The target is a STAS/SEC14 domain-containing protein from an Ignavibacteriales bacterium, and the sequence used here may represent a single domain of it. The site is a largely helical surface that mixes aliphatic and aromatic side chains with polar ones. All structures and outcomes described here are computed, so any effect on binding is a prediction and not a measurement.

Target sequence: MTKEIKVSESGKYIIVRVNEDMTRALAESLGLEVMHLGNRKDINKYLYDLRNSRNKESINANYIFANQDLKRLEPNLSNTIAMLTSPNDKSHDFIETVLRNAGYNVRLFVVEEEAIAWLEEASNIL

Starting design, a 65-residue minibinder: MNETKEERLARLTREADARNDAIYEALQAYLDKNAHGPDGERLREESLKAFIRYVPGVVEELQAL

Predicted starting complex, target first:
């Protein structure tokens, strides 16, 4: 099982669990699938569980994803995205940085409970 | 013997990827060693913004060829 997408038990956020290394193509296909679910369920908060997924794409590939691929999906800028990673896994640091630079409300976490608490706050703060 | 246009573009892309990855890794190592305290936090933010503004853009130029 390489990925799982579901609504959380609370119904307040969507969980995207990835058990394979992240690629530009996978990130785009996940983004599309997750946006469809979020639109259908009226959910704009997402937990990407990447604790079993490393981002081995080049800096350039991650830049292109954030500034070209993702734009084609026309994502809702009000979406709140928590990226849950393993301690000492720095492979997702750049994509978070470039996504924030592109205007997306995204943050990295290493503690699941902190990620969930951030997603369930009443306001989204950059 | 001779490199096709498609082979040259692929090579230049791999070389640009490798160069930009190396620059990013070197920048992060420098910042980890030197960017401490409030001045260091600002240096990190400004350096990463400058990197994003300049370094990956070369690949967009290669894509336009």
């Amino acid at each position: 099982m390489t990925k799982e997408i579901k609504v959380s038990e609370s119904g307040k956020y969507i969980i995207v669990r990835v058990n394979e290394d992240m690629t530009r193509a996978l990130a785009e296909s996940l983004g599309l699938e997750v946006m469809h679910l979020g639109n259908r369920k009226d959910i704009n908060k997402y937990l990407y569980d990447l604790r079993n997924s490393r981002n081995k794409e080049s800096i350039n590939a991650n830049y292109i994803f954030a500034n070209q691929d993702l734009k084609r999906l026309e994502p809702n800028l009000s979406n709140t995205i928590a990226m849950l990673t393993s301690p000492n896994d720095k492979s997702h640091d750049f994509i978070e940085t470039v996504l924030r630079n592109a205007g997306y409300n995204v943050r990295l976490f290493v503690v699941e409970e902190e990620a969930i608490a951030w997603l369930e706050e009443a306001s989204n703060i950059l | 013997m001779n490199e096709t246009k498609e082979e040259r573009l692929a090579r230049l892309t791999r070389e640009a990827d490798a160069r930009n990855d190396a620059i990013y890794e070197a920048l992060q190592a420098y910042l980890d060693k030197n960017a401490h305290g409030p001045d260091g936090e600002r240096l990190r933010e400004e350096s990463l913004k400058a990197f994003i503004r300049y370094v990956p853009g070369v690949v967009e130029e290669l894509q336009a060829l």

On the target, the site comprises the loop residue S58 and the helical residues I59, N60, Y63, I64, Q68, K90, D93, F94, T97, V98 and N101. The binder meets it with two helices. Helix 1 lies against target S58, I59, N60 and F94, while helix 2 reaches from T97 and N101 across Y63 to Q68. Each variant is built on the running best and compared with it, beginning with the starting design. Substitutions always refer to the binder.

The first variant is D17P/F51Y, and the modelled interface deteriorates sharply. In the starting design, D17 on helix 1 rests against target S58 and hydrogen-bonds to N60, while F51 on helix 2 contacts the hydrophobic target residues I59 and F94. The variant cannot be placed reliably on the target, so its contacts are unknown. Proline lacks the aspartate's hydrogen-bonding group and tends to disrupt a helix, and tyrosine brings a hydroxyl into a nonpolar contact. Either could be responsible, and neither is kept.

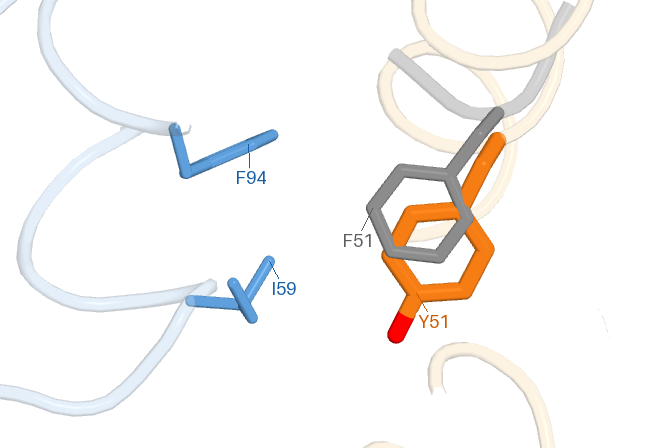
F51Y beside target I59 and F94, with the variant laid onto the earlier design's pose; in the close-ups the old side chain is gray, the new one orange and the target's residues blue. The close-ups each come from a single predicted structure, whose polar contacts are dashed; the text goes by what most predictions agree on, which may be fewer bonds.

With N20S, the modelled interface improves. The asparagine on helix 1 both touches target N60 and hydrogen-bonds to it. Serine keeps a hydrogen bond to N60 but makes its packing contact with target I59. A small polar side chain may fit comfortably between these two residues while still satisfying the amide of N60. This variant becomes the running best.

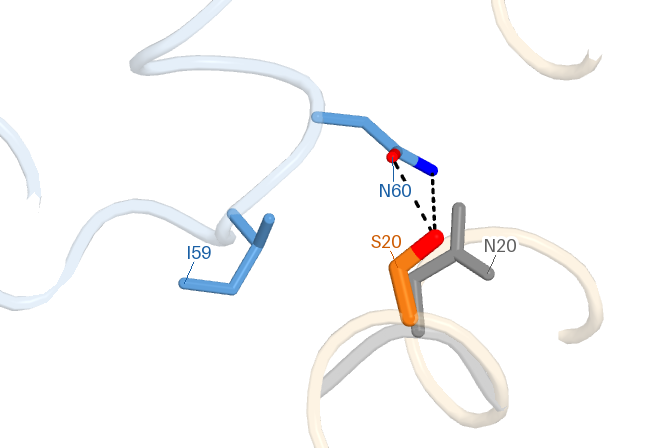
N20S with target I59 and N60.

Y24L/K49E causes a large deterioration in the modelled interface. Leucine at position 24 of helix 1 still contacts target I59 and F94, as the tyrosine does, and position 49 of helix 2 only grazes target N101 as either lysine or glutamate. Elsewhere, binder L48 loses its contact with target T97. The smaller leucine may cover the hydrophobic patch less fully than an aromatic ring, but the charge reversal arrives with it and their effects cannot be separated. Both substitutions are dropped.

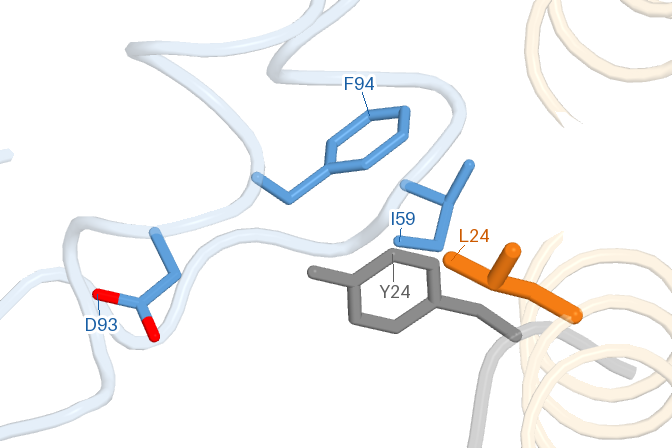
Y24L with target I59, D93 and F94.

The substitution I23L leaves the modelled interface essentially unchanged. Neither isoleucine nor leucine at this helix 1 position makes a persistent contact with the target. Exchanging similar hydrophobic side chains outside the contact surface would be expected to matter little, and the running best keeps I23.

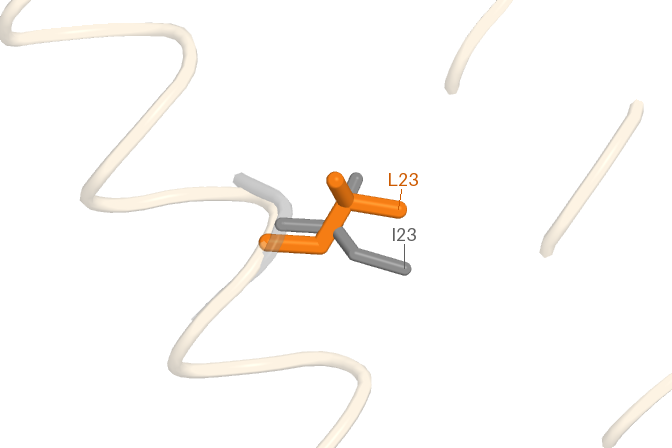
I23L, with no target residue close enough to be drawn.

A16N also makes no appreciable difference to the modelled interface. Position 16 on helix 1 hydrogen-bonds to target N60 through its backbone, which alanine and asparagine can do equally well. The added side-chain amide finds no partner on the target, and the substitution is not carried forward.

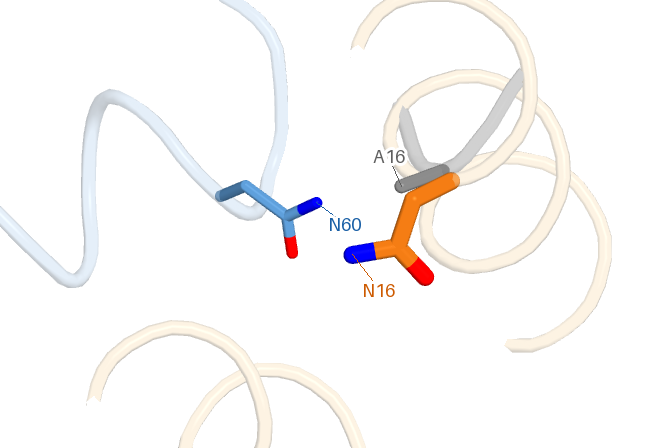
A16N with target N60.

Under D21E, the modelled interface deteriorates. The aspartate on helix 1 lies against target S58 and accepts a hydrogen bond from the backbone of I59, where the loop gives way to a helix. Glutamate touches I59 but loses both of those interactions. Since the charge is the same, the likely cause is length: the extra methylene appears to carry the carboxylate past the backbone amide. D21 stays.

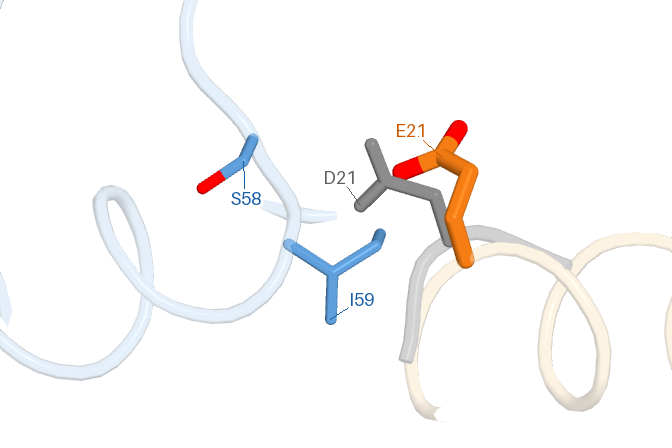
D21E with target S58 and I59.

Next comes S20Y, for which the modelled interface deteriorates severely. The serine of the running best touches target I59 and hydrogen-bonds to N60, whereas the tyrosine variant has no dependable bound arrangement. Both side chains carry a hydroxyl, so bulk is the more plausible problem, with the ring probably too large for the space beside these target residues. The running best retains serine.

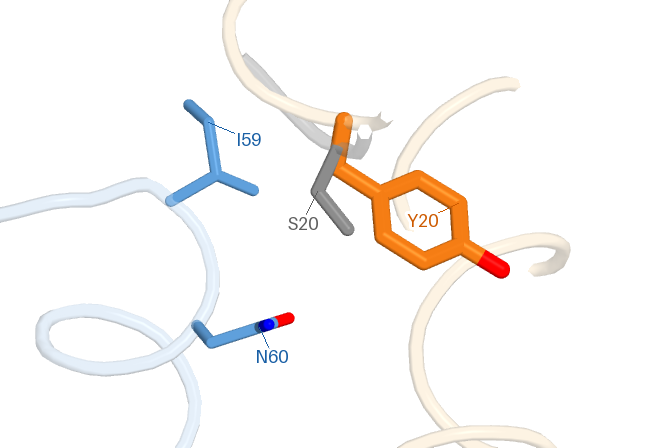
S20Y with target I59 and N60.

The variant S20N/P56E improves the modelled interface greatly. The restored N20 hydrogen-bonds to target N60 and now lies against both I59 and N60. On helix 2, glutamate contacts target Y63 just as proline does, but nearby residues gain interactions: binder V55 reaches target I59, and binder V59 reaches Y63. Because position 20 reverts, this variant differs from the starting design only by P56E, which therefore accounts for the advance over the start. Proline cannot donate a backbone hydrogen bond, and replacing it plausibly lets helix 2 settle more closely onto the target. Whether serine at position 20 would do better alongside E56 is untested. This variant becomes the running best, with N20 and E56 carried forward.

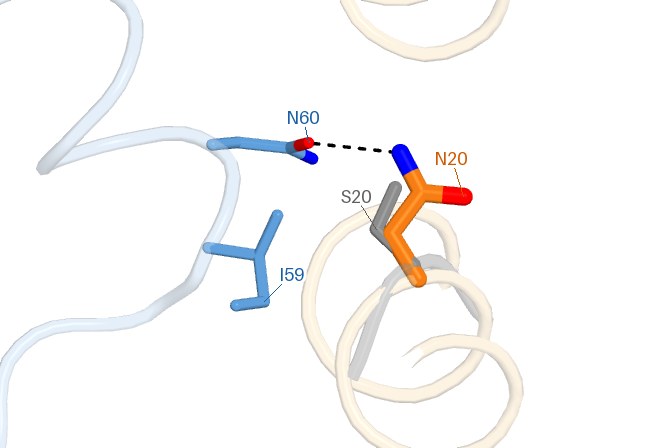
S20N with target I59 and N60.

For D17E, the modelled interface holds roughly steady. In the running best, D17 touches target S58 and hydrogen-bonds to both S58 and N60. Glutamate keeps the interactions with S58 but trades the hydrogen bond to N60 for a packing contact. The backbone bond from binder A16 to target N60 also disappears, as does the packing of binder N20 against it. Position 17 thus seems to tolerate a longer acid better than position 21 does, although nothing is gained and D17 remains.

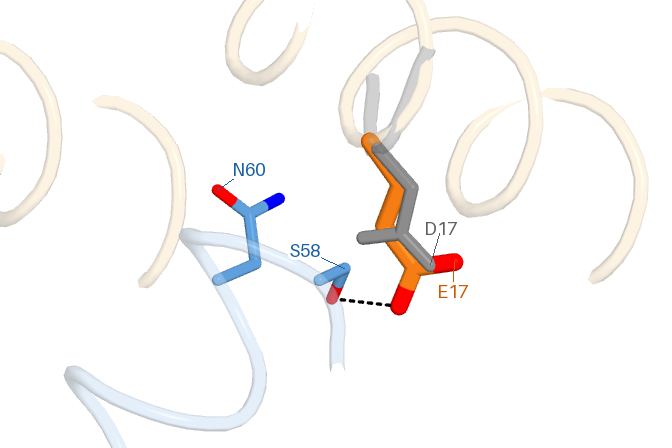
D17E with target S58 and N60.

N20H makes the modelled interface deteriorate. Histidine preserves the contact with target I59 and the hydrogen bond to N60, but no longer packs against N60. Binder D17 picks up a contact with that residue, while A16 loses its backbone bond to it and D21 comes away from target S58. The ring may nudge helix 1 out of position. Together with the serine and tyrosine results, this suggests a size limit at position 20, and the asparagine is kept.

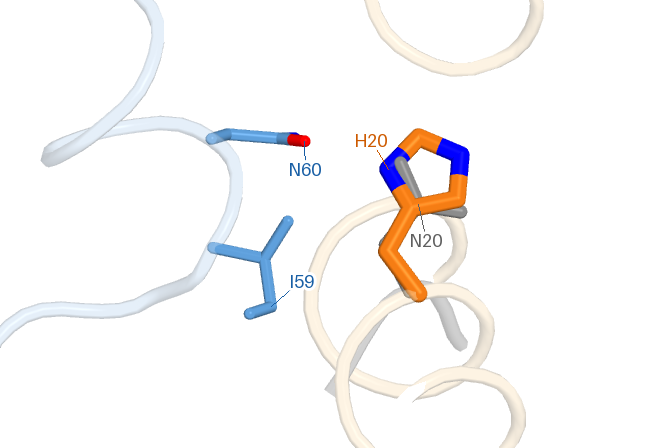
N20H with target I59 and N60.

When Y24R and E56Y are combined as Y24R/E56Y, the modelled interface deteriorates markedly. In the running best, Y24 lies against target I59 and F94 and also hydrogen-bonds to the backbone of F94. Arginine retains the packing but loses that bond, and tyrosine at position 56 contacts target Y63 as glutamate does. Along helix 1, binder D17 gains a contact with target N60, but A16 loses its bond to N60, N20 its packing on N60, and D21 its packing on S58. A flexible, charged side chain may be a poor replacement for a ring on this hydrophobic patch, though the added bulk at position 56 could also contribute. Neither substitution is adopted.

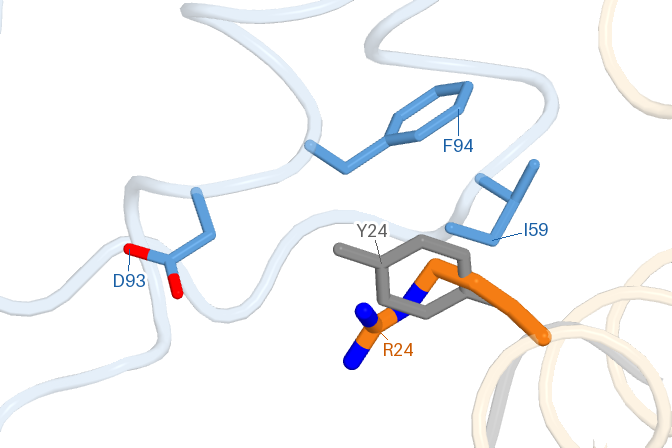
Y24R with target I59, D93 and F94.

A steep deterioration of the modelled interface follows V55A. The valine on helix 2 bridges target I59 and Y63, whereas alanine reaches neither and only brushes N60. Helix 1 is affected too, with binder N20 losing contact with target I59 and A16 losing its backbone bond to N60. Removing the valine's methyl groups probably leaves a gap in the hydrophobic center of the interface, and V55 is retained.

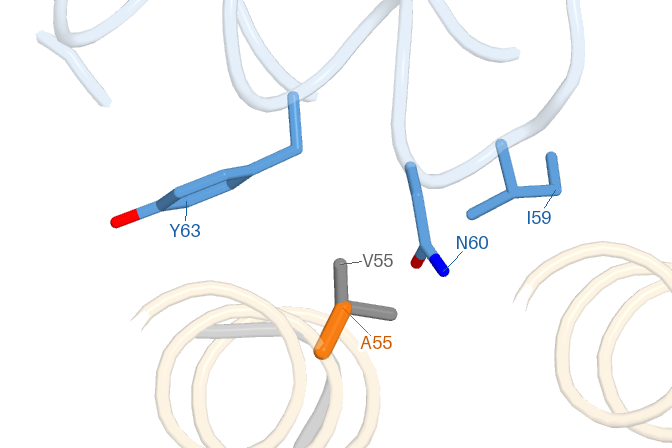
V55A with target I59, N60 and Y63.

E56M yields a modelled interface comparable to that of the running best. Methionine lies against target Y63 as glutamate does, so the negative charge appears unnecessary. This supports the inference that the earlier gain at position 56 comes from removing proline more than from any particular property of glutamate. E56 stays in place.

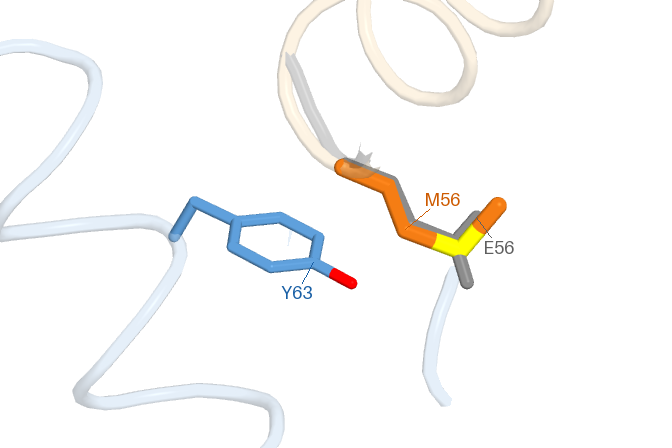
E56M with target Y63.

With I23L/E56K, the modelled interface neither improves nor deteriorates noticeably. Position 23 again has no lasting contact with the target, and lysine takes over the contact with target Y63. Glutamate, methionine and lysine differ in charge but share a flexible aliphatic stem, which may be all that the Y63 ring needs from this position. The running best is unchanged.

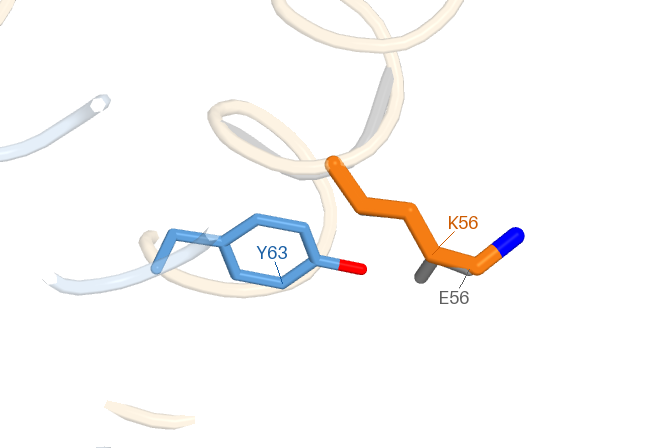
E56K with target Y63.

The pair D17N/F51A produces a major deterioration in the modelled interface. Asparagine at position 17 reproduces the aspartate's contact with target S58 and its hydrogen bonds to S58 and N60. Alanine at position 51, by contrast, loses the phenylalanine's contacts with target I59 and F94 and forms no stable replacement. Binder V55 gains a contact with target N60, while A16 loses its backbone bond to it. The contacts point to the missing aromatic ring as the likelier cause, but neither substitution is tested alone. Both are discarded.

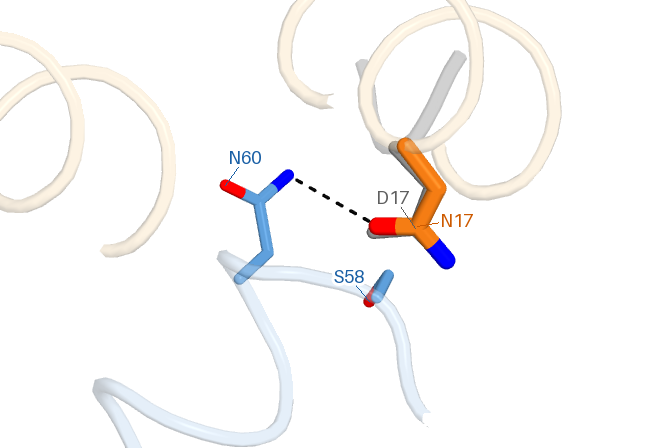
D17N with target S58 and N60.

E46K/K49D leaves the modelled interface about where it was. Position 46 on helix 2 has no consistent target contact with either charge. At position 49, aspartate forms a hydrogen bond to target N101, which the lysine only skims. The new bond brings no evident benefit, perhaps because polar groups at the rim of an interface are served nearly as well by water. The pair is not carried forward.

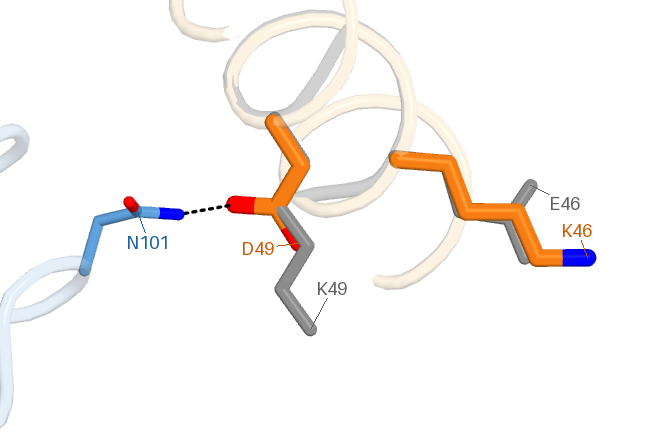
K49D and E46K with target N101.

The best design overall is the one obtained with S20N/P56E, whose only net difference from the start is P56E. Its interface is predicted with confidence and is greatly improved over that of the starting design.

Final design: MNETKEERLARLTREADARNDAIYEALQAYLDKNAHGPDGERLREESLKAFIRYVEGVVEELQAL

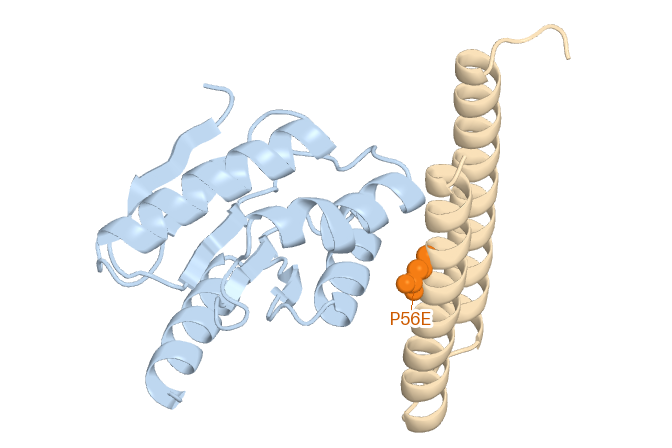
The whole final complex, with the target in pale blue, the binder in pale orange and the side chain that differs from the start as orange spheres.

The predictions favor a binder that covers the hydrophobic patch formed by target I59, Y63 and F94. Binder V55 is the best-supported part of that cover, and it needs more nonpolar bulk than alanine provides. Aromatic rings at binder positions 24 and 51 also appear to be preferred, although their replacements are only tested alongside other substitutions. Binder L48, I52 and V59 extend the packing to target T97, V98 and I64, and binder Q63 hydrogen-bonds to target Q68, but these positions are not varied.

Beside that patch, target S58, N60 and the backbone of I59 call for compact polar side chains. The predictions favor aspartate at binder position 21, asparagine or serine at position 20, and either aspartate or glutamate at position 17. Position 56 does well with glutamate, methionine or lysine against target Y63, while the substitutions tried at positions 16 and 23, and the charge swap at 46 and 49, offer no advantage. The features to avoid are proline at position 56, a ring at position 20, a longer acid at position 21, and a loss of hydrophobic bulk over target I59 and Y63.